Engineer: The target is a solute-binding protein family 3/N-terminal domain-containing protein from Chromobacteriaceae, possibly just one domain of it: MRRVPTLDTPALPLAAALAMAMAMAGAHGQPLRACASDADFPPYVFTASSGESGVAQDTGLAINVLQRALRRAGLEPAAVQRLPWKRCREMVAHGQLDIAIDVPTRELDPARFLATDAYATVHHLYFYSRRKHPDAAPLRSPDDLKRFRACGLFGSNLTALGAAPSRQDTGAKNVRSAIAKVAEDRCDVFIEFKEVIDNLSQRDAALRDAINQPGLARAELPGEAPAGLHFEFTPATKDGVALRQSFNATIRDLTRNGEMERMTP

The starting design is an 87-residue minibinder: EDEDEDGEFPKIDIQQLIDQIREAKTPENLLKLAKKLRKLEDSPAFILSIDDEEYEKMEEAEQALYVKMDELGVDKADEEKADALFR

What does the site look like?

Analyst: Target helices supply K86, R87, E90, M91, H94 and T159, and a strand adds L83. Loops provide D38, P84, Q96, F154, G155 and the stretch from A164 to T170. The starting design has no reliable pose on the target. Every structure and binding effect we discuss is computed rather than measured.

Engineer: The first step is E56Y/D70L, both in binder helix 4. What happens?

Analyst: It is predicted to be helpful, and becomes the running best. A pose emerges in which Y56 hydrogen-bonds to the target's D38 and packs against both D38 and F154. Tyrosine plausibly suits an acid beside an aromatic ring, where glutamate could be repelled. L70 makes no lasting contact, though it may still contribute.

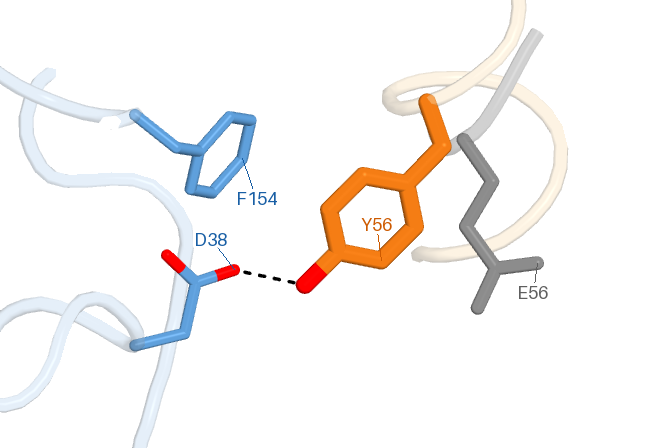
E56Y beside target D38 and F154, with the old side chain in gray, the new one in orange and target residues in blue. Dashes in these pictures mark polar contacts in a single prediction; the text counts only contacts that most of the models share.

Engineer: From there, what about D52E/Y56W, in the same helix?

Analyst: That pair is predicted to be harmful, leaving no dependable pose. In the running best, D52 forms a salt bridge with the target's R87. Glutamate keeps the charge but reaches farther, while tryptophan lacks the hydroxyl that Y56 can offer target D38. Either could spoil the fit.

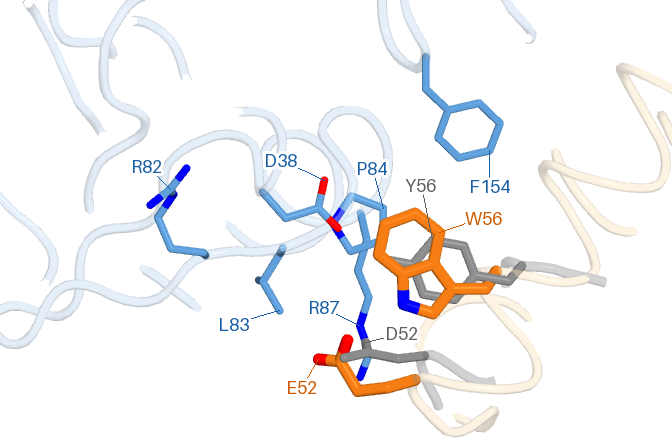
D52E/Y56W with target D38, P84, R87 and F154.

Engineer: And P44F/F86Y, in helices 3 and 5?

Analyst: The prediction is harmful, and the binder's placement becomes uncertain. Its P44 ordinarily rests against target H94, and its F86 against target P165 and S166. A large ring replacing compact proline may crowd the first patch, or the added hydroxyl may fit poorly at the second.

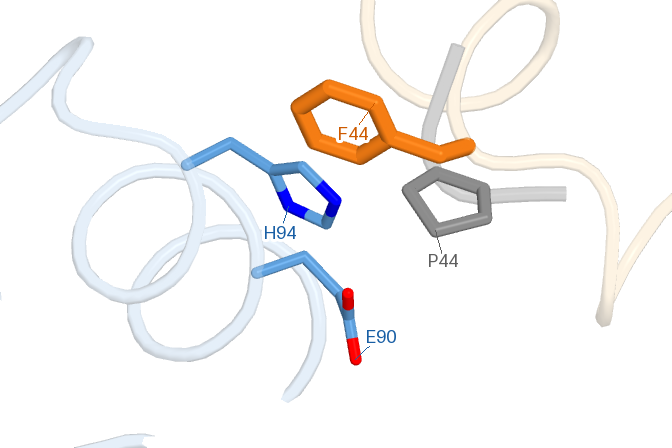
P44F near target E90 and H94.

Engineer: How does I47W/Y55F fare?

Analyst: It is predicted to be harmful, with no settled pose. Binder I47, in helix 3, only grazes target R87, while Y55, in helix 4, packs against P84 and R87. Tryptophan adds considerable bulk and phenylalanine removes a hydroxyl, but their effects cannot be separated.

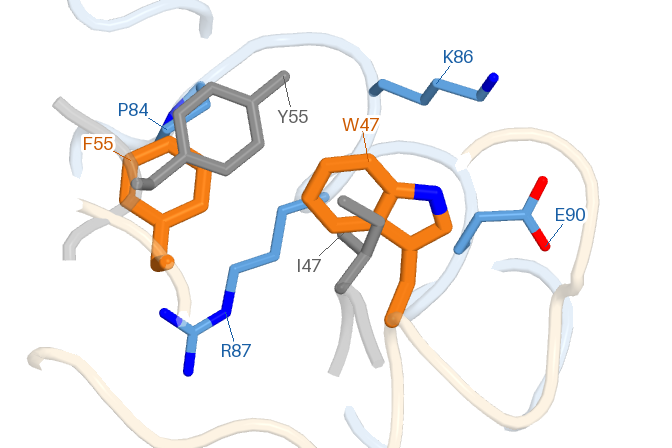
I47W/Y55F with target P84, K86, R87 and E90.

Engineer: What does D52G/Y56M do?

Analyst: This step is predicted to be harmful too, and the pose dissolves. Glycine cannot form a salt bridge with target R87 and tends to loosen a helix. Methionine offers neither a ring for target F154 nor a good hydrogen bond for D38, so both changes remove potentially useful chemistry.

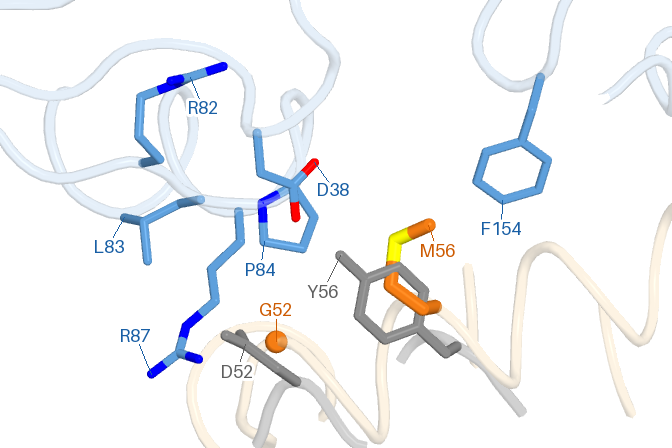
D52G/Y56M with target D38, P84, R87 and F154.

Engineer: Suppose the substitutions are L48W/D52M.

Analyst: They are predicted to be harmful, giving no trustworthy pose. L48, in binder helix 3, nestles among target E90, M91, H94 and Q96, where tryptophan may be too large. Methionine at 52 gives up the charge pairing with R87. Glutamate, glycine and methionine all accompany losses there, suggesting a need for a short acid, although each comes with another substitution.

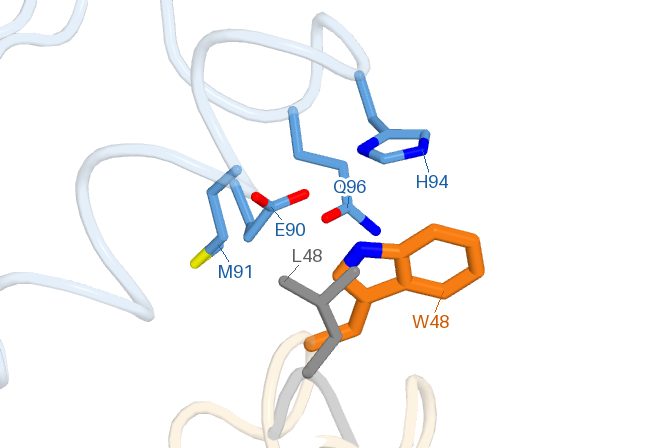
L48W with target E90, M91, H94 and Q96.

Engineer: What about two leucines, Y55L/F86L?

Analyst: The modelled effect is harmful, and no clear pose survives. Binder Y55 lies against target P84 and R87, and binder F86 against P165 and S166. Flat rings often pack well on proline, and the smaller, branched leucine may cover one or both surfaces less well.

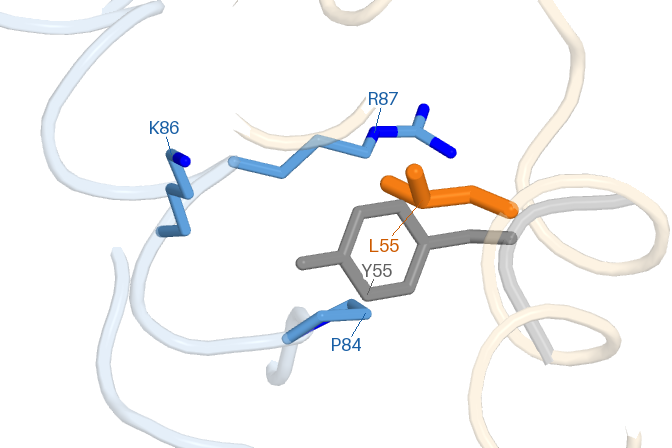
Y55L laid onto the earlier design's pose, with target P84, K86 and R87.

Engineer: Next is P44Y/E79W. How does it compare?

Analyst: It is predicted to be very harmful, leaving the binder without a convincing position. E79, in helix 5, normally makes a salt bridge with target R167, which tryptophan cannot do. Tyrosine also replaces the proline next to target H94, so crowding there may add to the loss.

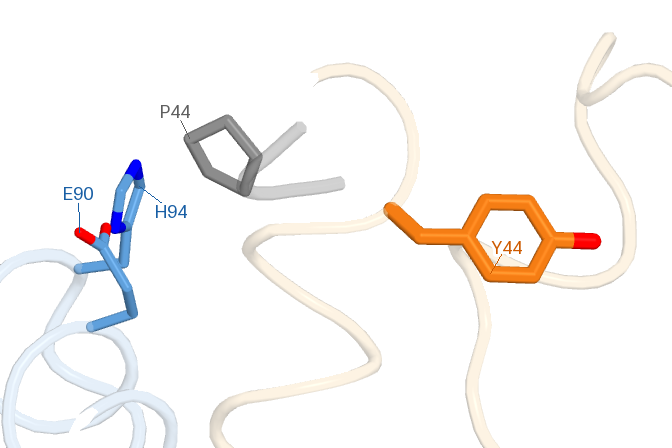
P44Y laid onto the earlier design's pose, near target E90 and H94.

Engineer: And Y55M/E59W, both in helix 4?

Analyst: That is predicted to be harmless but no real gain, so the running best stays. M55 keeps contact with target P84 and trades R87 for K86. W59 packs on target F154 as the glutamate does, and adds contact with G171 and a hydrogen bond to the T170 backbone. Binder D52 gains P84, while L48 loses Q96. Gains and losses may cancel, but a ring at 55 is evidently not essential in this pairing.

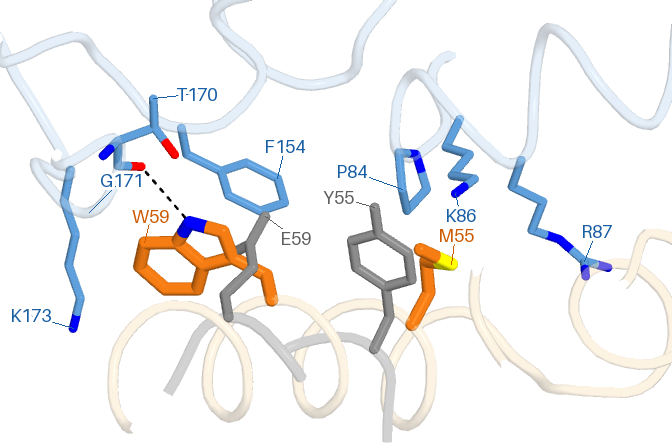
Y55M/E59W with target P84, K86, R87, F154, T170 and G171.

Engineer: What comes of D42K/Y55W?

Analyst: This pair is predicted to be helpful and is carried forward. W55 retains the tyrosine's contacts with target P84 and R87 and adds K86, although binder L48 slips off M91. The broad indole plausibly suits proline and the long stems of lysine and arginine. Position 42, in helix 2, has no persistent target contact before or after, but its charge reversal could matter too.

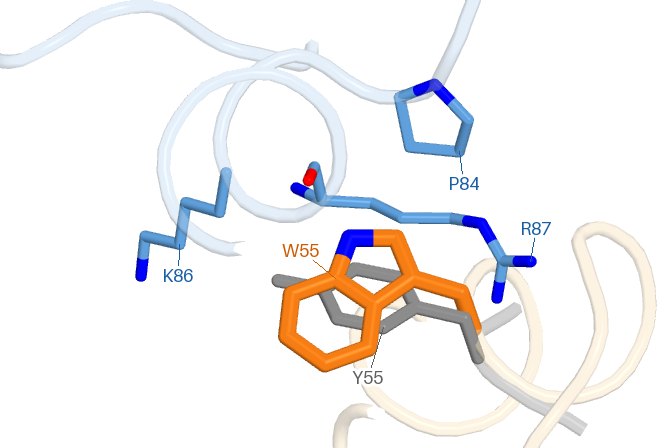
Y55W with target P84, K86 and R87.

Engineer: How about E23N/R38K, in helices 1 and 2?

Analyst: The predicted effect is severely harmful, and the pose is lost. Neither binder residue steadily touches the target in the running best, so contacts do not explain it. An effect on the binder's own fold is possible.

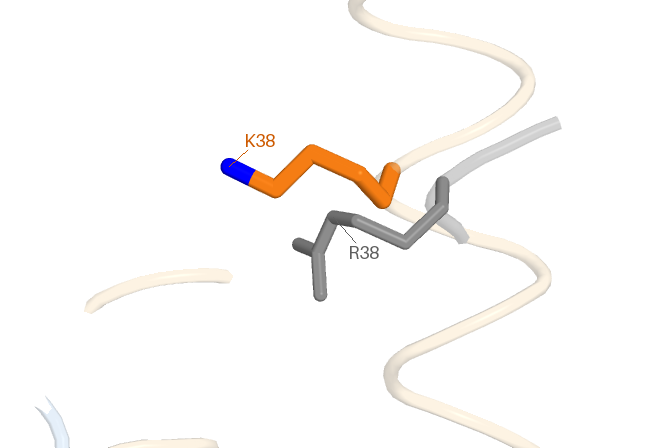
R38K, with no target residue close enough to be drawn.

Engineer: What does Q20E/L48A give?

Analyst: A step predicted to be harmful, with no firm pose. Q20, in binder helix 1, has no regular target contact. L48 at this point packs against target H94 and Q96, and alanine is probably too short to fill that space, though the new charge at 20 could share the blame.

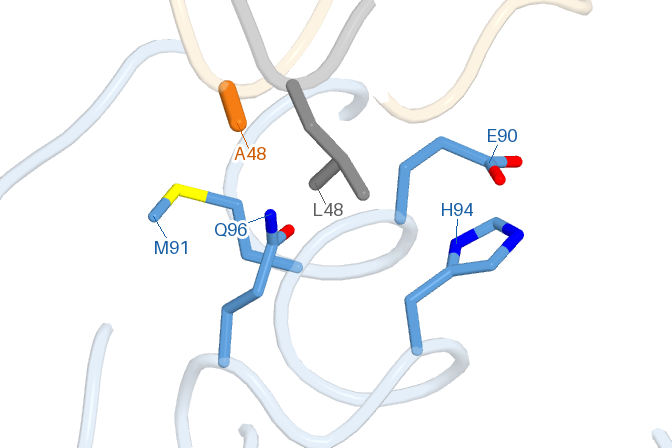
L48A with target E90, M91, H94 and Q96.

Engineer: And L33Y/M58L, in helices 2 and 4?

Analyst: These are predicted to be helpful, and they join the running best. Neither position holds a contact with the target before or after, but binder L48 regains target M91. A shift in the binder's internal packing might seat that leucine better, though the direct contacts give no reason for the gain.

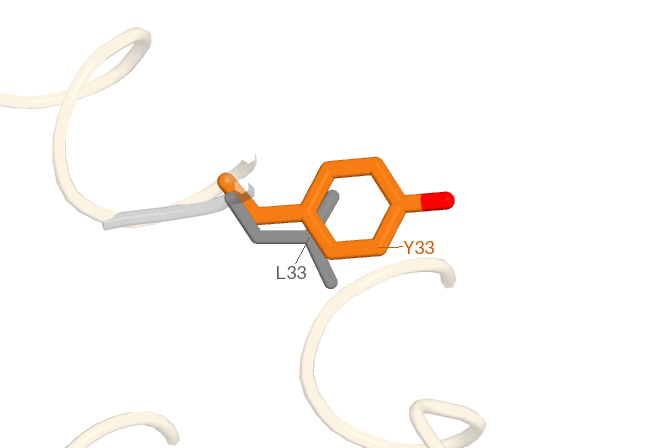
L33Y, with no target residue near enough to be shown.

Engineer: What is the effect of I47F/D83E?

Analyst: It is predicted to be strongly harmful. D83, in binder helix 5, packs on target P165 and hydrogen-bonds to S166, including its backbone, whereas E83 merely brushes S166. One extra carbon probably pushes the carboxylate out of position. I47 now packs on target E90, which F47 hardly reaches. Binder P44 also loses H94 and D52 loses P84, so the disruption spans several patches.

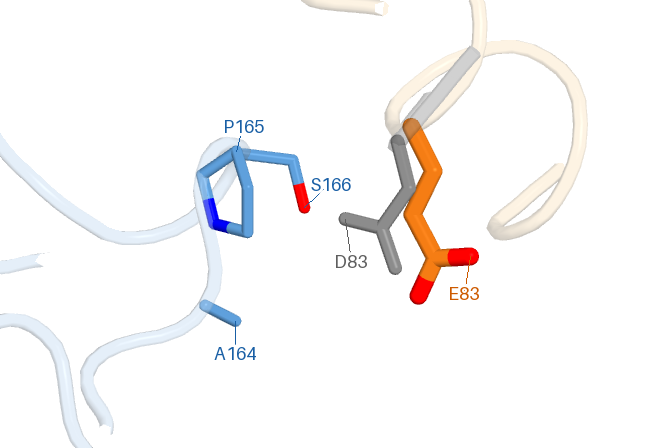
D83E with target A164, P165 and S166.

Engineer: What about I47V/A82I, in helices 3 and 5?

Analyst: The pair is predicted to be helpful and becomes the running best. V47 keeps the contact with target E90, while I82 loses the alanine's faint touch on S166. Elsewhere, binder Y56 re-establishes packing on F154, Y66 moves from Q168 and D169 to P165, and binder F86 leaves S166. D52 also comes near the like-charged target D38. The benefit may lie in this overall reseating, since neither new side chain adds a contact.

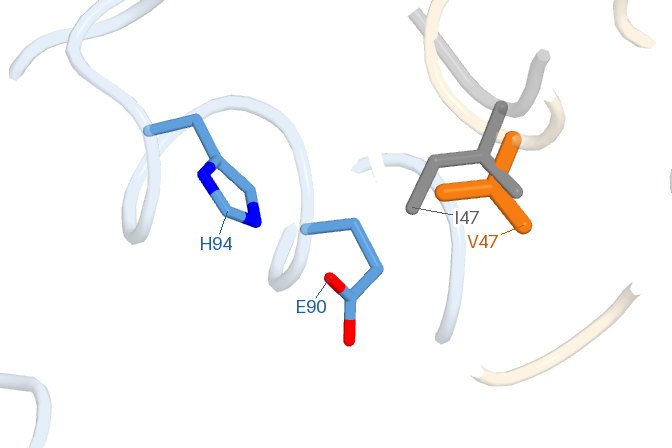
I47V near target E90 and H94.

Engineer: How does L48A/Y66I turn out?

Analyst: It is predicted to be very harmful. L48 packs against target M91, H94 and Q96, but A48 only skims R87, M91 and Q96. In helix 4, replacing Y66 with isoleucine keeps target S166 and loses P165. The backbone of binder V47 gains a hydrogen bond to R87, which apparently cannot offset the thinner packing at two patches.

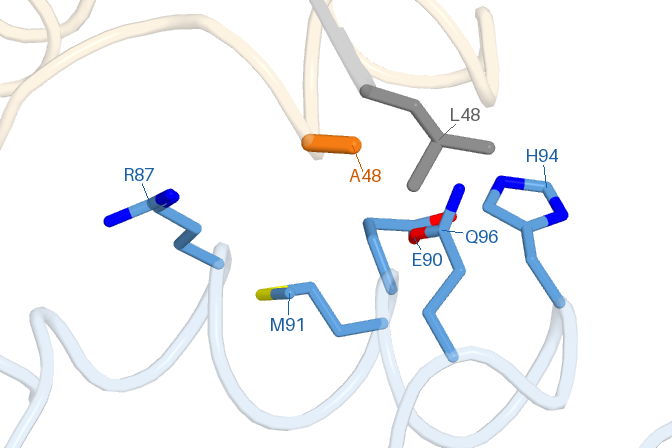
L48A with target R87, E90, M91, H94 and Q96.

Engineer: And W55E/Y66L?

Analyst: Predictions mark it as highly harmful, with no credible pose. Binder W55 by now covers target P84, K86, R87 and E90. Glutamate could pair with the basic residues, but it sacrifices that broad surface and brings a negative charge near E90. Leucine at 66 also removes the ring lying on target P165 and S166.

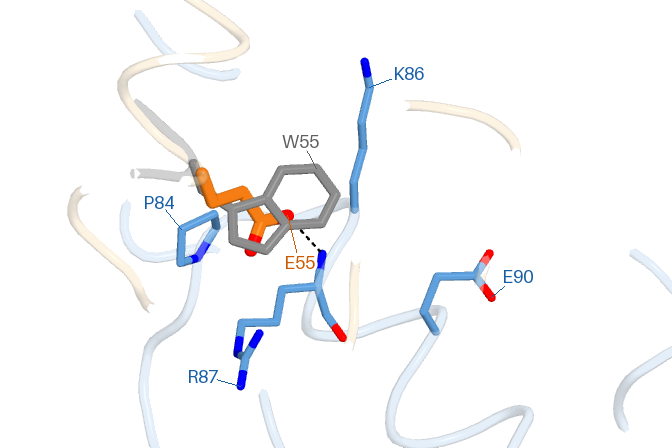
W55E with target P84, K86, R87 and E90.

Engineer: So which design is the best overall?

Analyst: The one carrying L33Y/D42K/I47V/Y55W/E56Y/M58L/D70L/A82I. It is predicted to bind far better than the start, with a well-defined interface. Its sequence is: EDEDEDGEFPKIDIQQLIDQIREAKTPENLLKYAKKLRKLEKSPAFVLSIDDEEWYKLEEAEQALYVKMLELGVDKADEEKIDALFR

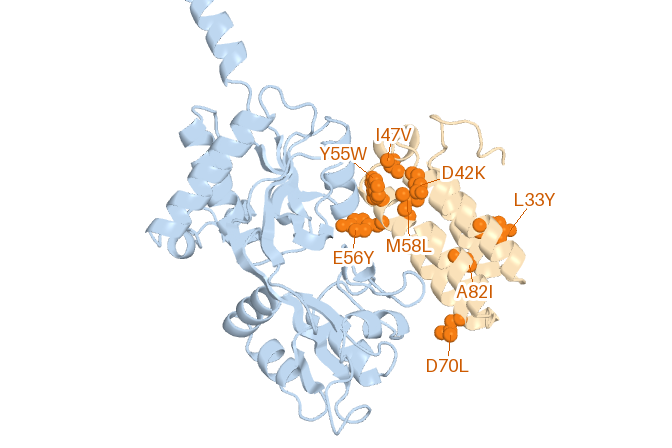
The whole final complex, with the target in pale blue, the binder in pale orange and side chains that differ from the start as orange spheres.

Engineer: What does this target want from a binder?

Analyst: The predictions favor contacts from three helices, although paired substitutions make each individual preference an inference. In binder helix 3, they favor compact, nonpolar side chains: P44 against target H94, V47 against E90, and L48 among M91, H94 and Q96.

In helix 4, they favor rings interspersed with acids. Binder W55 spreads over target P84, K86, R87 and E90, Y56 joins a hydrogen bond to D38 with packing on P84 and F154, and Y66 covers P165 and S166. Binder D52 pairs with target R87 despite the nearby D38, E62 pairs with K86, and E59 packs on F154 and hydrogen-bonds to T170. Binder Q63 and M69 add packing on D169 and S166, though neither they nor E62 are varied here.

In helix 5, the modelled interface favors E79 for target R167 and S166, the short acid D83 for hydrogen bonds to S166, and binder F86 for packing on P165.

The predictions argue against aromatic bulk at binder positions 44, 47 and 48, alanine at 48, and leucine or isoleucine at 66. They also disfavor steps that replace Y56, put leucine, phenylalanine or glutamate at 55, replace binder F86, or alter the acids at 52, 79 and 83, even where the charge is kept. Positions away from the target need care as well, since changing them can move predicted binding in either direction.